Researcher: The target is methylated-DNA--[protein]-cysteine S-methyltransferase from *Marinomonas spartinae*, possibly a single domain of it, and the binder is a 65-residue minibinder.
Target sequence: MTIKEEQLFYVIEQTFLGYCLLVASDKGLCNVSFADDMSALQQELRLTMPRAVLKNVGQYKEGSVIEPYSAWFDCLLDYFSEKGNLRDSSIQYLPLDLQGTVFQRQVWQALQTIPYGETQTYSELAERVGRPNAIRAVANACGANRLAVLIPCHRIVRKGGGLGGYRWGIERKKQLLNRELSCV
Starting binder sequence: MKNKEAEEILETFLKENFDGDDPEEDYDKFLVKMKEIMDKIKDAYGISEEELDEIAENFYDKVDQ

Predicted starting complex, target first:
Amino acid sequence: MTIKEEQLFYVIEQTFLGYCLLVASDKGLCNVSFADDMSALQQELRLTMPRAVLKNVGQYKEGSVIEPYSAWFDCLLDYFSEKGNLRDSSIQYLPLDLQGTVFQRQVWQALQTIPYGETQTYSELAERVGRPNAIRAVANACGANRLAVLIPCHRIVRKGGGLGGYRWGIERKKQLLNRELSCV
Amino acid sequence: MKNKEAEEILETFLKENFDGDDPEEDYDKFLVKMKEIMDKIKDAYGISEEELDEIAENFYDKVDQ
């Protein structure tokens, strides 16, 4: 039996959060990552998806091959623009290809219920998942998130007011939270 | 197989880097270290990220009781 090659579509674009890597399969968005430079994201793509056939959407002008991926990516890039929609509920309808353990997906689905502009603690998230004693497991699942913003782990903060960690850096977490709080 | 060695390495890391009480303290440092060790294990042993995540979850289930 031959392992079937997975086709993934991607784009790397500059945003107010630095460079952003967007990756999608035929099931939906499977990666949203940030970095300070493009080469770091190119390396991430090669290292984490070594068996996939990778197609850069920016190299295609038109054609059925790039839809719906171009539309999904444009929605996210508009959200990440300096002047993007601060309350854009349309990104919550983007299809997601969640590839994780059963527990991880439970945590990520619970994260999706935290409204724009609100935060919760790791303890509150653990309660929301139905496992109030599993705070470490919940926090680690937050750190395993591969879909920045779409799975809003930036909205989990420490009790007592500290921000806690963020897979893409605490400065980006600050920027996201400040943007959400300044939406008036 | 090499997976057993990868499991022991990750579990040893987790034992050495977990406090018992408050994961919300300094957890961003832990996440950086966790990513580094998982990347090294994936590179050295060719084990999938999903398999490593399952190992970590089993460890957390024992600790978070």
Every structure here, and every gain, loss or tie in binding, is a computed estimate, not a measurement. The first mutant is D19P + D39R, with position 19 in the binder's helix 1 and 39 in helix 2. Is its predicted binding higher or lower than the starting design's?

Modeller: Neither; the two are predicted to be essentially the same. Binder Asp19 only grazes target Arg136, and Pro19 loses even that. Residue 39 has no steady contact as Asp or Arg. With so little at stake at either site, a tie is unsurprising. The starting design remains the best.

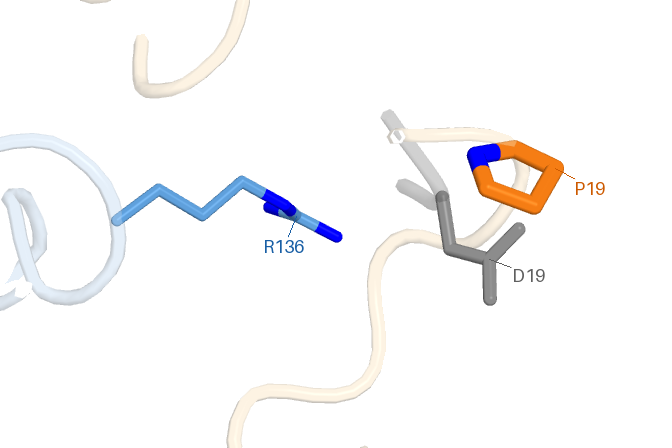
D19P, with the old side chain in gray, the new one in orange and the target's Arg136 in blue. In every panel, a dashed line is a polar contact in that particular model; only those that persist from model to model count as bonds in the text.

Researcher: What consequence does D28N + D39R + D61L + D64E have for predicted binding? Position 61 is in helix 3, and 64 is in the tail just after it.

Modeller: Binding is predicted to become much stronger. Asp61 gives up a salt bridge with target Arg131, and Leu61 packs on target Phe103 and Ala137 instead. Glu64 lies against target Ala134 and Arg136, and its side chain hydrogen-bonds to the backbone of Arg136 and Ala137. Asn28 stays against target Gly164, as Asp28 did, and Arg39 touches nothing. Elsewhere, binder Glu49 gains a salt bridge with target Arg167. A greasy leucine probably suits Phe103 and Ala137 better than an acid would, but four substitutions came together, so none can take the credit. All four carry forward.

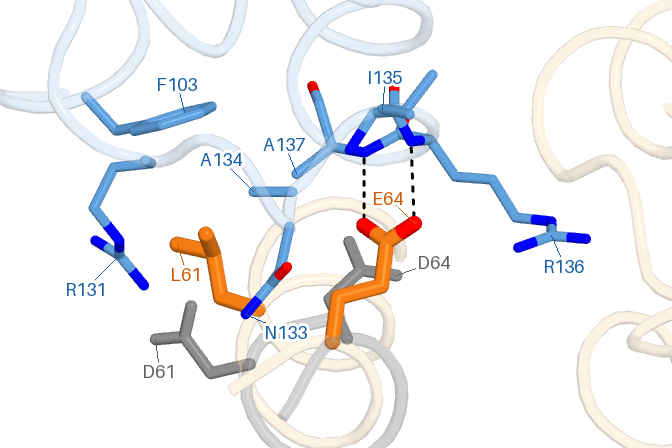
D61L and D64E, shown with target residues including Phe103, Arg131, Ala134, Arg136 and Ala137.

Researcher: Is the D19E + E25H + E54K + E57D mutant predicted to be a better binder than the best design so far? Position 25 is in the loop after helix 1; 54 and 57 are in helix 3.

Modeller: No, it is predicted to be a much poorer one. In the best design so far, Asp19's backbone hydrogen-bonds to target Arg136, Glu25 forms a salt bridge with target Arg158, Glu54 packs on target Thr101, and Glu57 hydrogen-bonds to Thr101 while packing on it and Phe103. The mutant has no reliable predicted pose, so there are no new contacts to compare, and the old ones don't show which substitution does the harm. The best design stands.

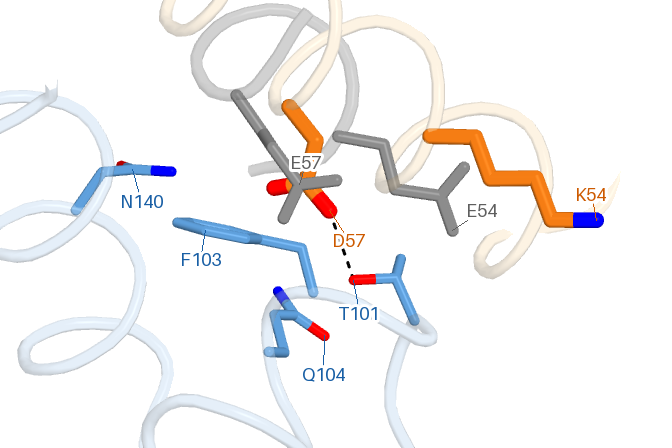
E54K and E57D, shown with target Thr101, Phe103, Gln104 and Asn140.

Researcher: Is predicted binding higher or lower after D21Y, in the same loop?

Modeller: Much higher. Asp21 has no steady contact. Tyr21 packs on target Arg136, and its backbone hydrogen-bonds to the same residue. Nearby, binder Pro23 now also reaches target Tyr122 and Ala139, and the side chain of binder Glu24 hydrogen-bonds to the backbone of Tyr122. The likely reason is that a large aromatic ring offers the arginine a broad surface that a small acid cannot. This substitution was made alone, so the predicted gain is its own, and Tyr21 joins the best design.

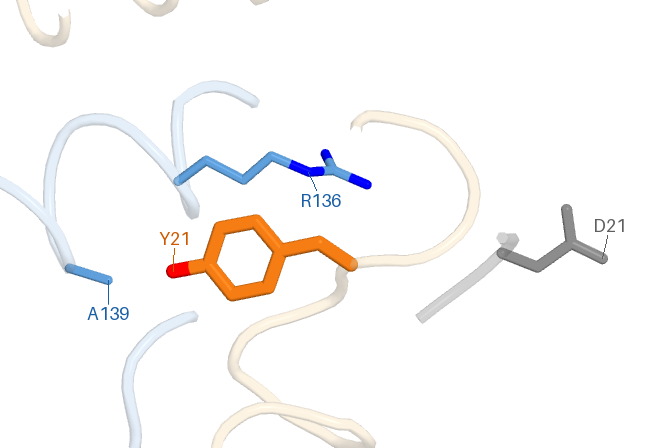
D21Y, with the old binder laid onto the new pose, beside target Arg136 and Ala139.

Researcher: What does Y21H + Y27L + E57N + E64K do to predicted binding?

Modeller: It weakens it greatly, and no dependable pose remains. Before the change, Tyr21 covers target Arg136, Tyr27 packs on target Gly164 and Gly165, Glu57 holds target Thr101, and Glu64 has a salt bridge with Arg136. E64K puts a positive charge where a negative one had faced that arginine, so repulsion is a plausible cause, though the four substitutions can't be separated. The best design is unchanged.

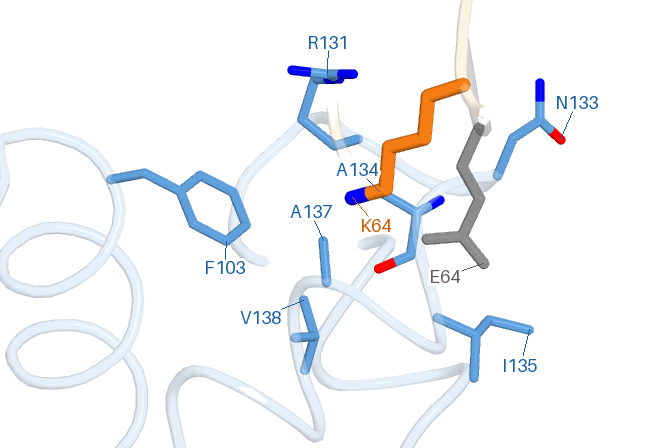
E64K, with the mutant laid onto the earlier design's pose, near target residues including Arg131, Ala134 and Ala137.

Researcher: Is the E57G mutant predicted to be a better binder than the best design so far?

Modeller: No, they are predicted to be on par. Glu57 hydrogen-bonds to target Thr101 and packs on Thr101 and Phe103; Gly57 has no side chain to do either and just brushes target Asn140. Those contacts therefore seem to add little to the prediction. Glu57 stays.

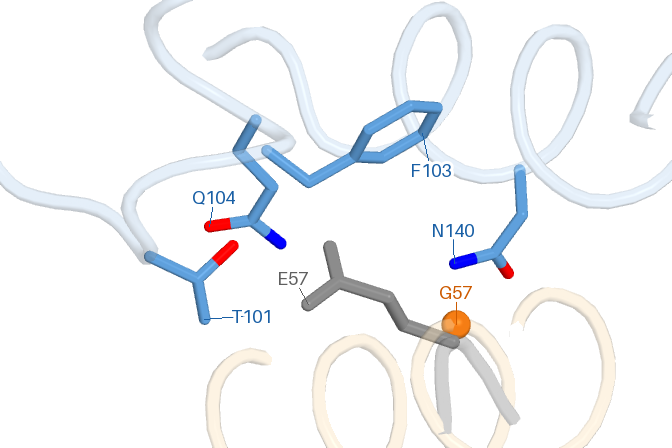
E57G, shown with target Thr101, Phe103, Gln104 and Asn140.

Researcher: Is predicted binding higher or lower after Y21W + A56Q? Position 56 is in helix 3.

Modeller: Much lower. Trp21 keeps both the packing on target Arg136 and the backbone hydrogen bond to it, and Gln56 packs on target Asn140, which Ala56 hardly met. The losses are at neighbouring binder residues: Phe18's backbone hydrogen bond to Arg136, Tyr27's packing on Gly164 and Leu61's backbone hydrogen bond to Arg131. Both new side chains are bulkier, which may push those neighbours out of place, but the pair can't be untangled. Neither is kept.

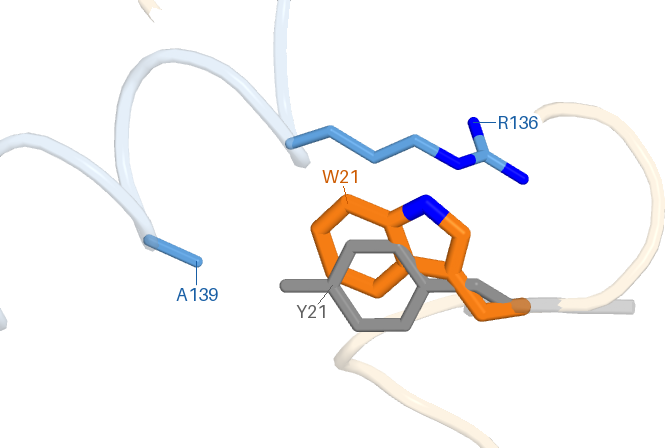
Y21W, shown with target Arg136 and Ala139.

Researcher: What consequence does E50A, in helix 3, have for predicted binding?

Modeller: None to speak of; it is predicted to stay about the same. Glu50 sits at the edge of the interface, only just reaching target Arg146, and Ala50 does no more. With so slight a contact, losing the charge appears to cost little. The best design keeps Glu50.

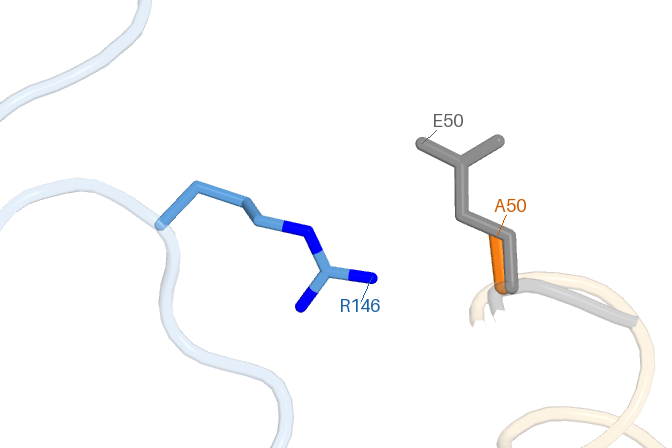
E50A, shown with target Arg146.

Researcher: Is the E24L + E49N + E57I + E64L mutant predicted to be a better binder than the best design so far?

Modeller: No, it is predicted to be far poorer, with no trustworthy pose. Glu24's side chain had hydrogen-bonded to the backbone of target Tyr122, Ser123 and Lys159 and to the side chain of Ser123. Glu49 had paired with target Arg167, and Glu64 with Arg136. Leucine can't replace an acid's hydrogen bonds or salt bridges, which may explain the collapse, though no single substitution can be blamed. The best design stands.

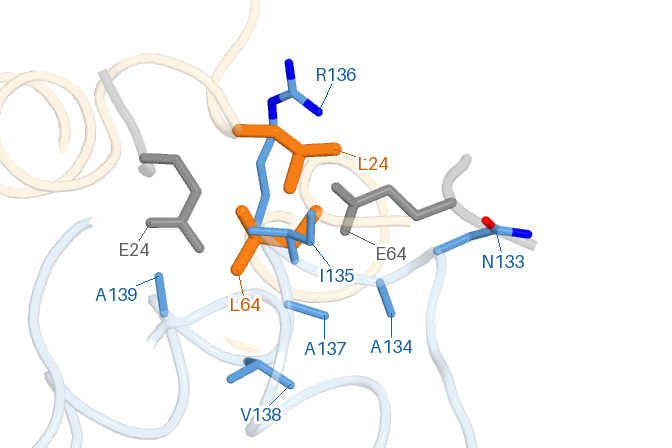
E24L and E64L, with the mutant laid onto the earlier design's pose, near target residues including Ala134, Arg136 and Ala137.

Researcher: Is predicted binding higher or lower after E50L + D53E + E54F + E64V?

Modeller: Much lower, again without a reliable pose. Asp53 had packed on target Ala144, with its backbone hydrogen-bonded to target Asn140; Glu54 had packed on Thr101; and Glu64 had held Arg136. Uncharged Val64 can't form that salt bridge, which is one possible cause among four substitutions. None is carried forward.

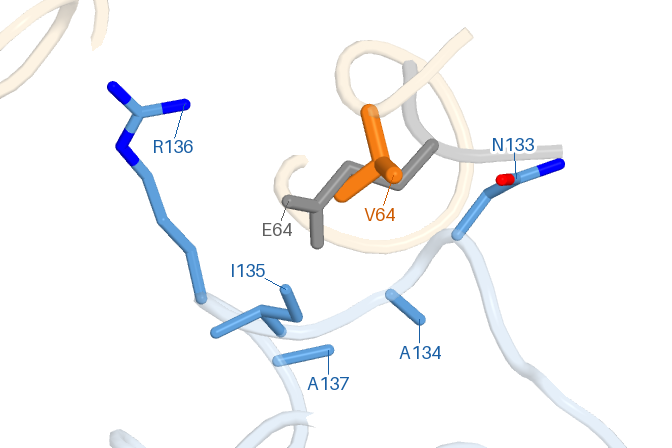
E64V, shown with target residues including Ala134, Arg136 and Ala137.

Researcher: What does D53F + V63M do to predicted binding? Both positions are in helix 3.

Modeller: It strengthens it, plainly though not dramatically. Phe53 keeps the backbone hydrogen bond to target Asn140 and packs on Gly143 as well as Ala144. Residue 63 has no steady target contact as Val or Met. The larger phenylalanine probably covers more of this small-residue surface, but any part played by Met63 is unresolved. Both substitutions enter the best design.

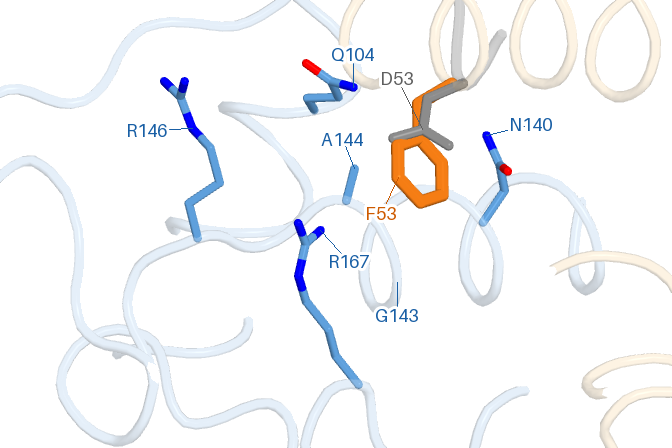
D53F, shown with target residues including Gln104, Asn140, Gly143 and Ala144.

Researcher: Is the N28Y + F53Y + A56E + E57I mutant predicted to be a better binder than the best design so far?

Modeller: No, it is predicted to be a much poorer one, and the binder shifts on the target. Tyr28 packs on target Arg167, Glu56 hydrogen-bonds to Asn140, and Ile57 keeps only the packing on Phe103. Tyr53 packs on Gln104, giving up Asn140, Gly143 and Ala144. Binder Asp22 and Glu25 gain salt bridges with Arg158, yet Tyr21 loses its backbone hydrogen bond to Arg136, and Pro23 leaves Tyr122 and Ile135. The new contacts apparently don't make up for the old, and the contacts don't reveal which substitution moves the binder. The best design is unchanged.

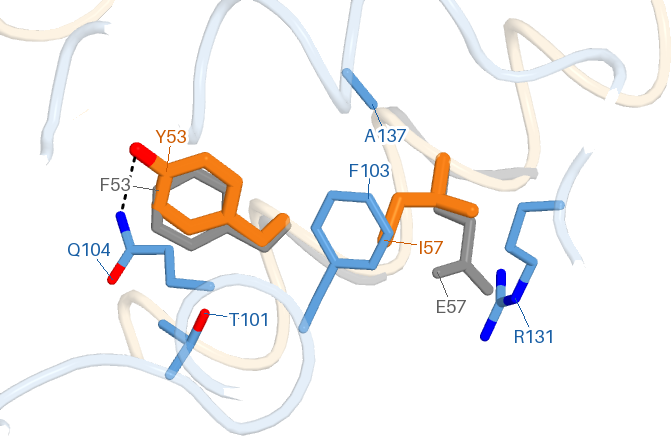
F53Y and E57I, with the old binder laid onto the new pose, near target residues including Thr101, Phe103 and Gln104.

Researcher: Is predicted binding higher or lower after Y21M + E50R + E57H + Y60H?

Modeller: Much lower, with no pose to rely on. Tyr21 had covered target Arg136, and Tyr60, in helix 3, had packed on Arg136, Ala137 and Asn140. Both aromatic tyrosines go at once, which may strip cover from Arg136, but the four substitutions can't be told apart. All are dropped.

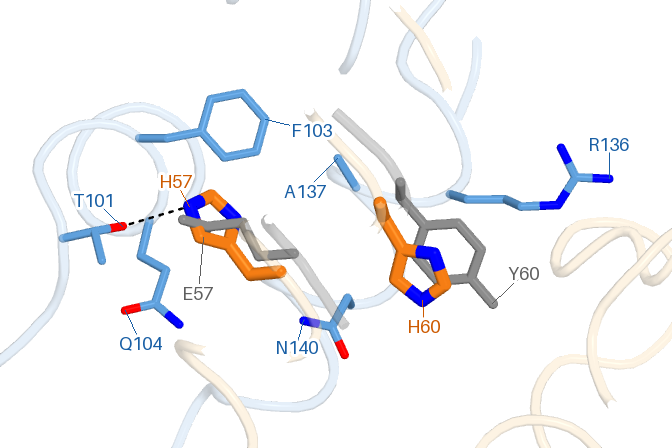
E57H and Y60H, shown with target residues including Thr101, Phe103, Arg136 and Asn140.

Researcher: What consequence does F18Y + E25K + I37L + E54K have for predicted binding? Position 18 is in helix 1, and 37 is in helix 2.

Modeller: Essentially none. Tyr18 keeps Phe18's packing on target Arg136 and its backbone hydrogen bond, and adds a side-chain hydrogen bond to the same residue. Lys25 keeps a backbone hydrogen bond to Arg158, Lys54 still packs on Thr101, and residue 37 touches nothing either way. The old contacts survive, which fits the tie. The best design keeps its original residues.

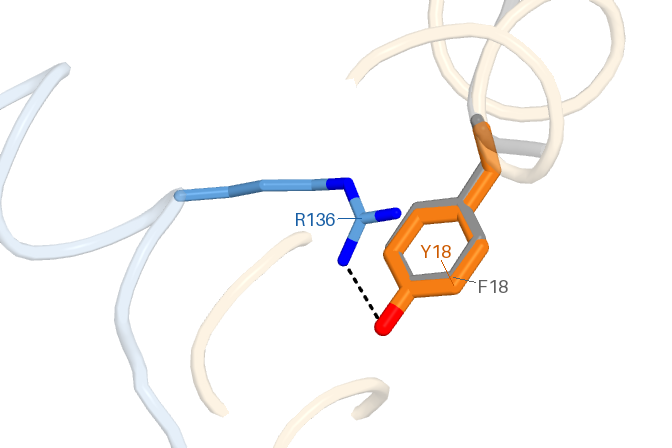
F18Y, shown with target Arg136.

Researcher: Is the E24D + E25K + D26N + E54K mutant predicted to be a better binder than the best design so far? The first three positions are neighbours in the loop.

Modeller: No, the two are predicted to be on par. Asp24 still hydrogen-bonds through its side chain to Ser123 and to the backbone of Tyr122 and Ser123, while its own backbone now bonds to that of Lys159. Asn26 loses Asp26's salt bridge with Arg158, but Lys25 and Lys54 keep their contacts. Asp24 is still an acid, which probably preserves most of that network. Nothing is carried forward.

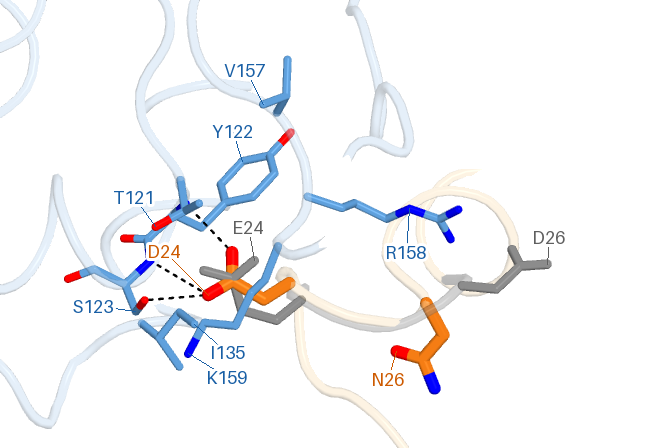
E24D and D26N, shown with target residues including Tyr122, Ser123, Arg158 and Lys159.

Researcher: Is predicted binding higher or lower after I47V, in the loop before helix 3?

Modeller: Neither; it is predicted to be about the same. Neither side chain has a steady contact with the target, and the two are similar in size and greasiness, so little should change. Ile47 stays.

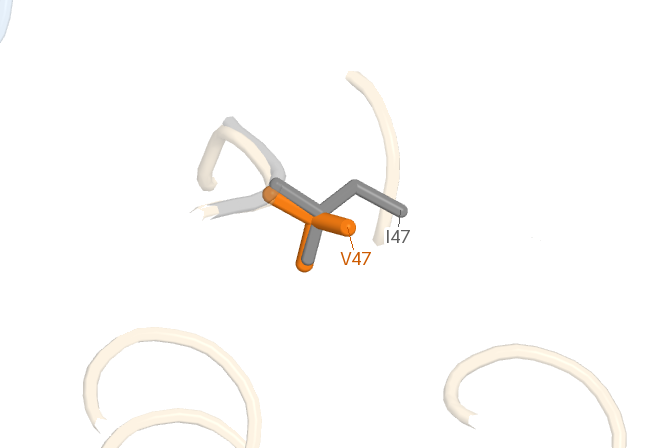
I47V, with no target residue close enough to be drawn.

Researcher: What does P23M do to predicted binding?

Modeller: It weakens it greatly. Pro23 packs on target Tyr122, Ile135, Arg136 and Ala139; Met23 keeps only Arg136. Next door, Glu24 loses its packing on Tyr122 and its side-chain hydrogen bonds to the backbone of Tyr122 and Ser123. Binder Leu31 newly packs on Gly165, evidently too little to compensate. Methionine is longer and more flexible than proline, so it may fit this spot poorly. The substitution stands alone, so the predicted loss is its own, and Pro23 stays.

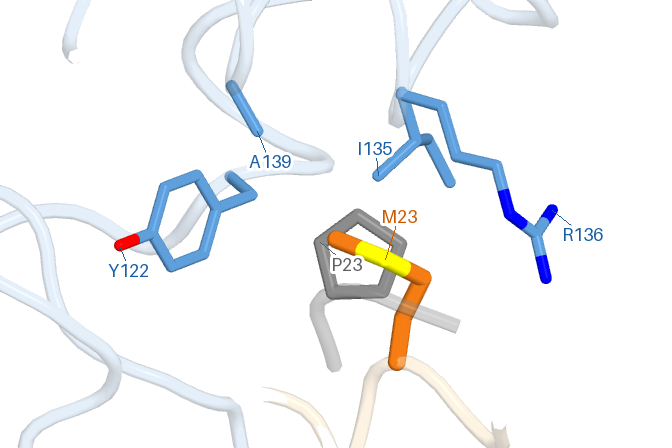
P23M, shown with target Tyr122, Ile135, Arg136 and Ala139.

Researcher: Is the P23A + E24D + E25A + E64K mutant predicted to be a better binder than the best design so far?

Modeller: No, it is predicted to be far poorer, and it has no dependable pose. The contacts at risk are Pro23's four-residue packing, Glu24's hydrogen bonds, Glu25's backbone bond to Arg158 and Glu64's salt bridge with Arg136. As before, Lys64 would set like charges against each other, a possible cause, but P23A could matter as much. The best design is unchanged.

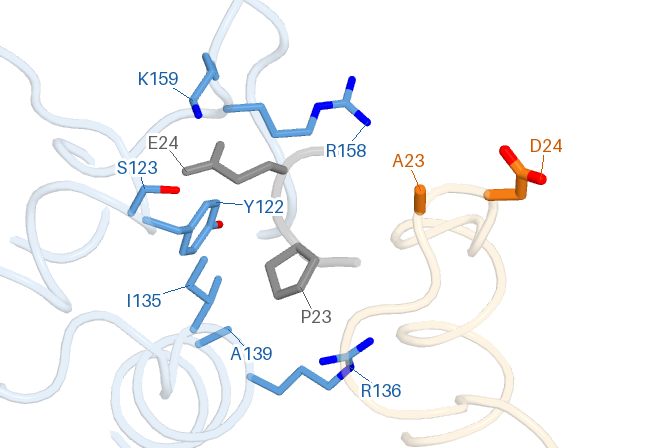
P23A and E24D, with the mutant laid onto the earlier design's pose, near target residues including Tyr122, Ile135, Arg136 and Lys159.

Researcher: Which design is the overall best, and how does it differ from the start?

Modeller: It is the D53F + V63M mutant, which also carries D21Y, D28N, D39R, D61L and D64E. Its binding is predicted to be far stronger than the starting design's.
Final binder sequence: MKNKEAEEILETFLKENFDGYDPEEDYNKFLVKMKEIMRKIKDAYGISEEELFEIAENFYLKMEQ

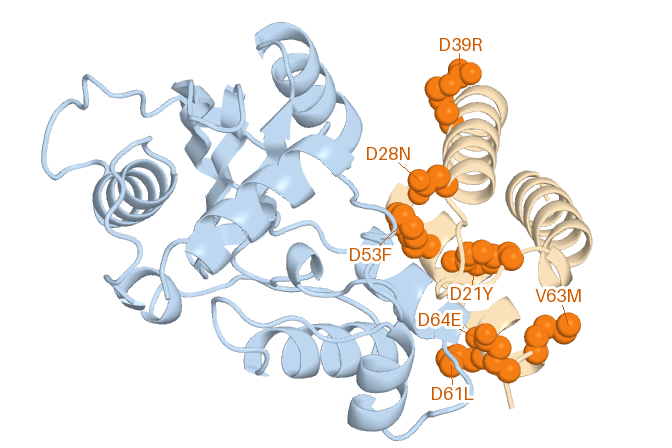
The whole final complex, with the target in pale blue, the binder in pale orange and the side chains that differ from the start as orange spheres.

Researcher: What does this target want from a binder?

Modeller: The predictions favor a binder that surrounds target Arg136. Position 21 wants an aromatic, and tyrosine is the clearest case; His, Trp and Met all appear in mutants that fail, though never alone. Position 18 accepts Phe or Tyr. Position 23 wants proline, since methionine alone is costly. Position 24 wants an acid: Asp is tolerated, while Leu appears only in a failing group. Position 64 seems to want glutamate, as every mutant with Lys, Leu or Val there fails, always alongside other substitutions.

In helix 3, Phe53 suits the patch around Gly143 and Ala144, and Leu61 suits Phe103 and Ala137, though both arrived with other changes. Glu49, paired with Arg167, and Tyr60 are sensible to keep, but neither was tested alone.

Other positions are forgiving: Gly at 57, Ala at 50 and Val at 47 are each neutral alone, and Lys at 25 and 54 is tolerated in combination. What to avoid is a positive charge facing Arg136, a flexible residue in place of Pro23, and trading the acids at 24 and 64 for greasy side chains. The advice on those acids is the less certain part, because no mutant isolates them.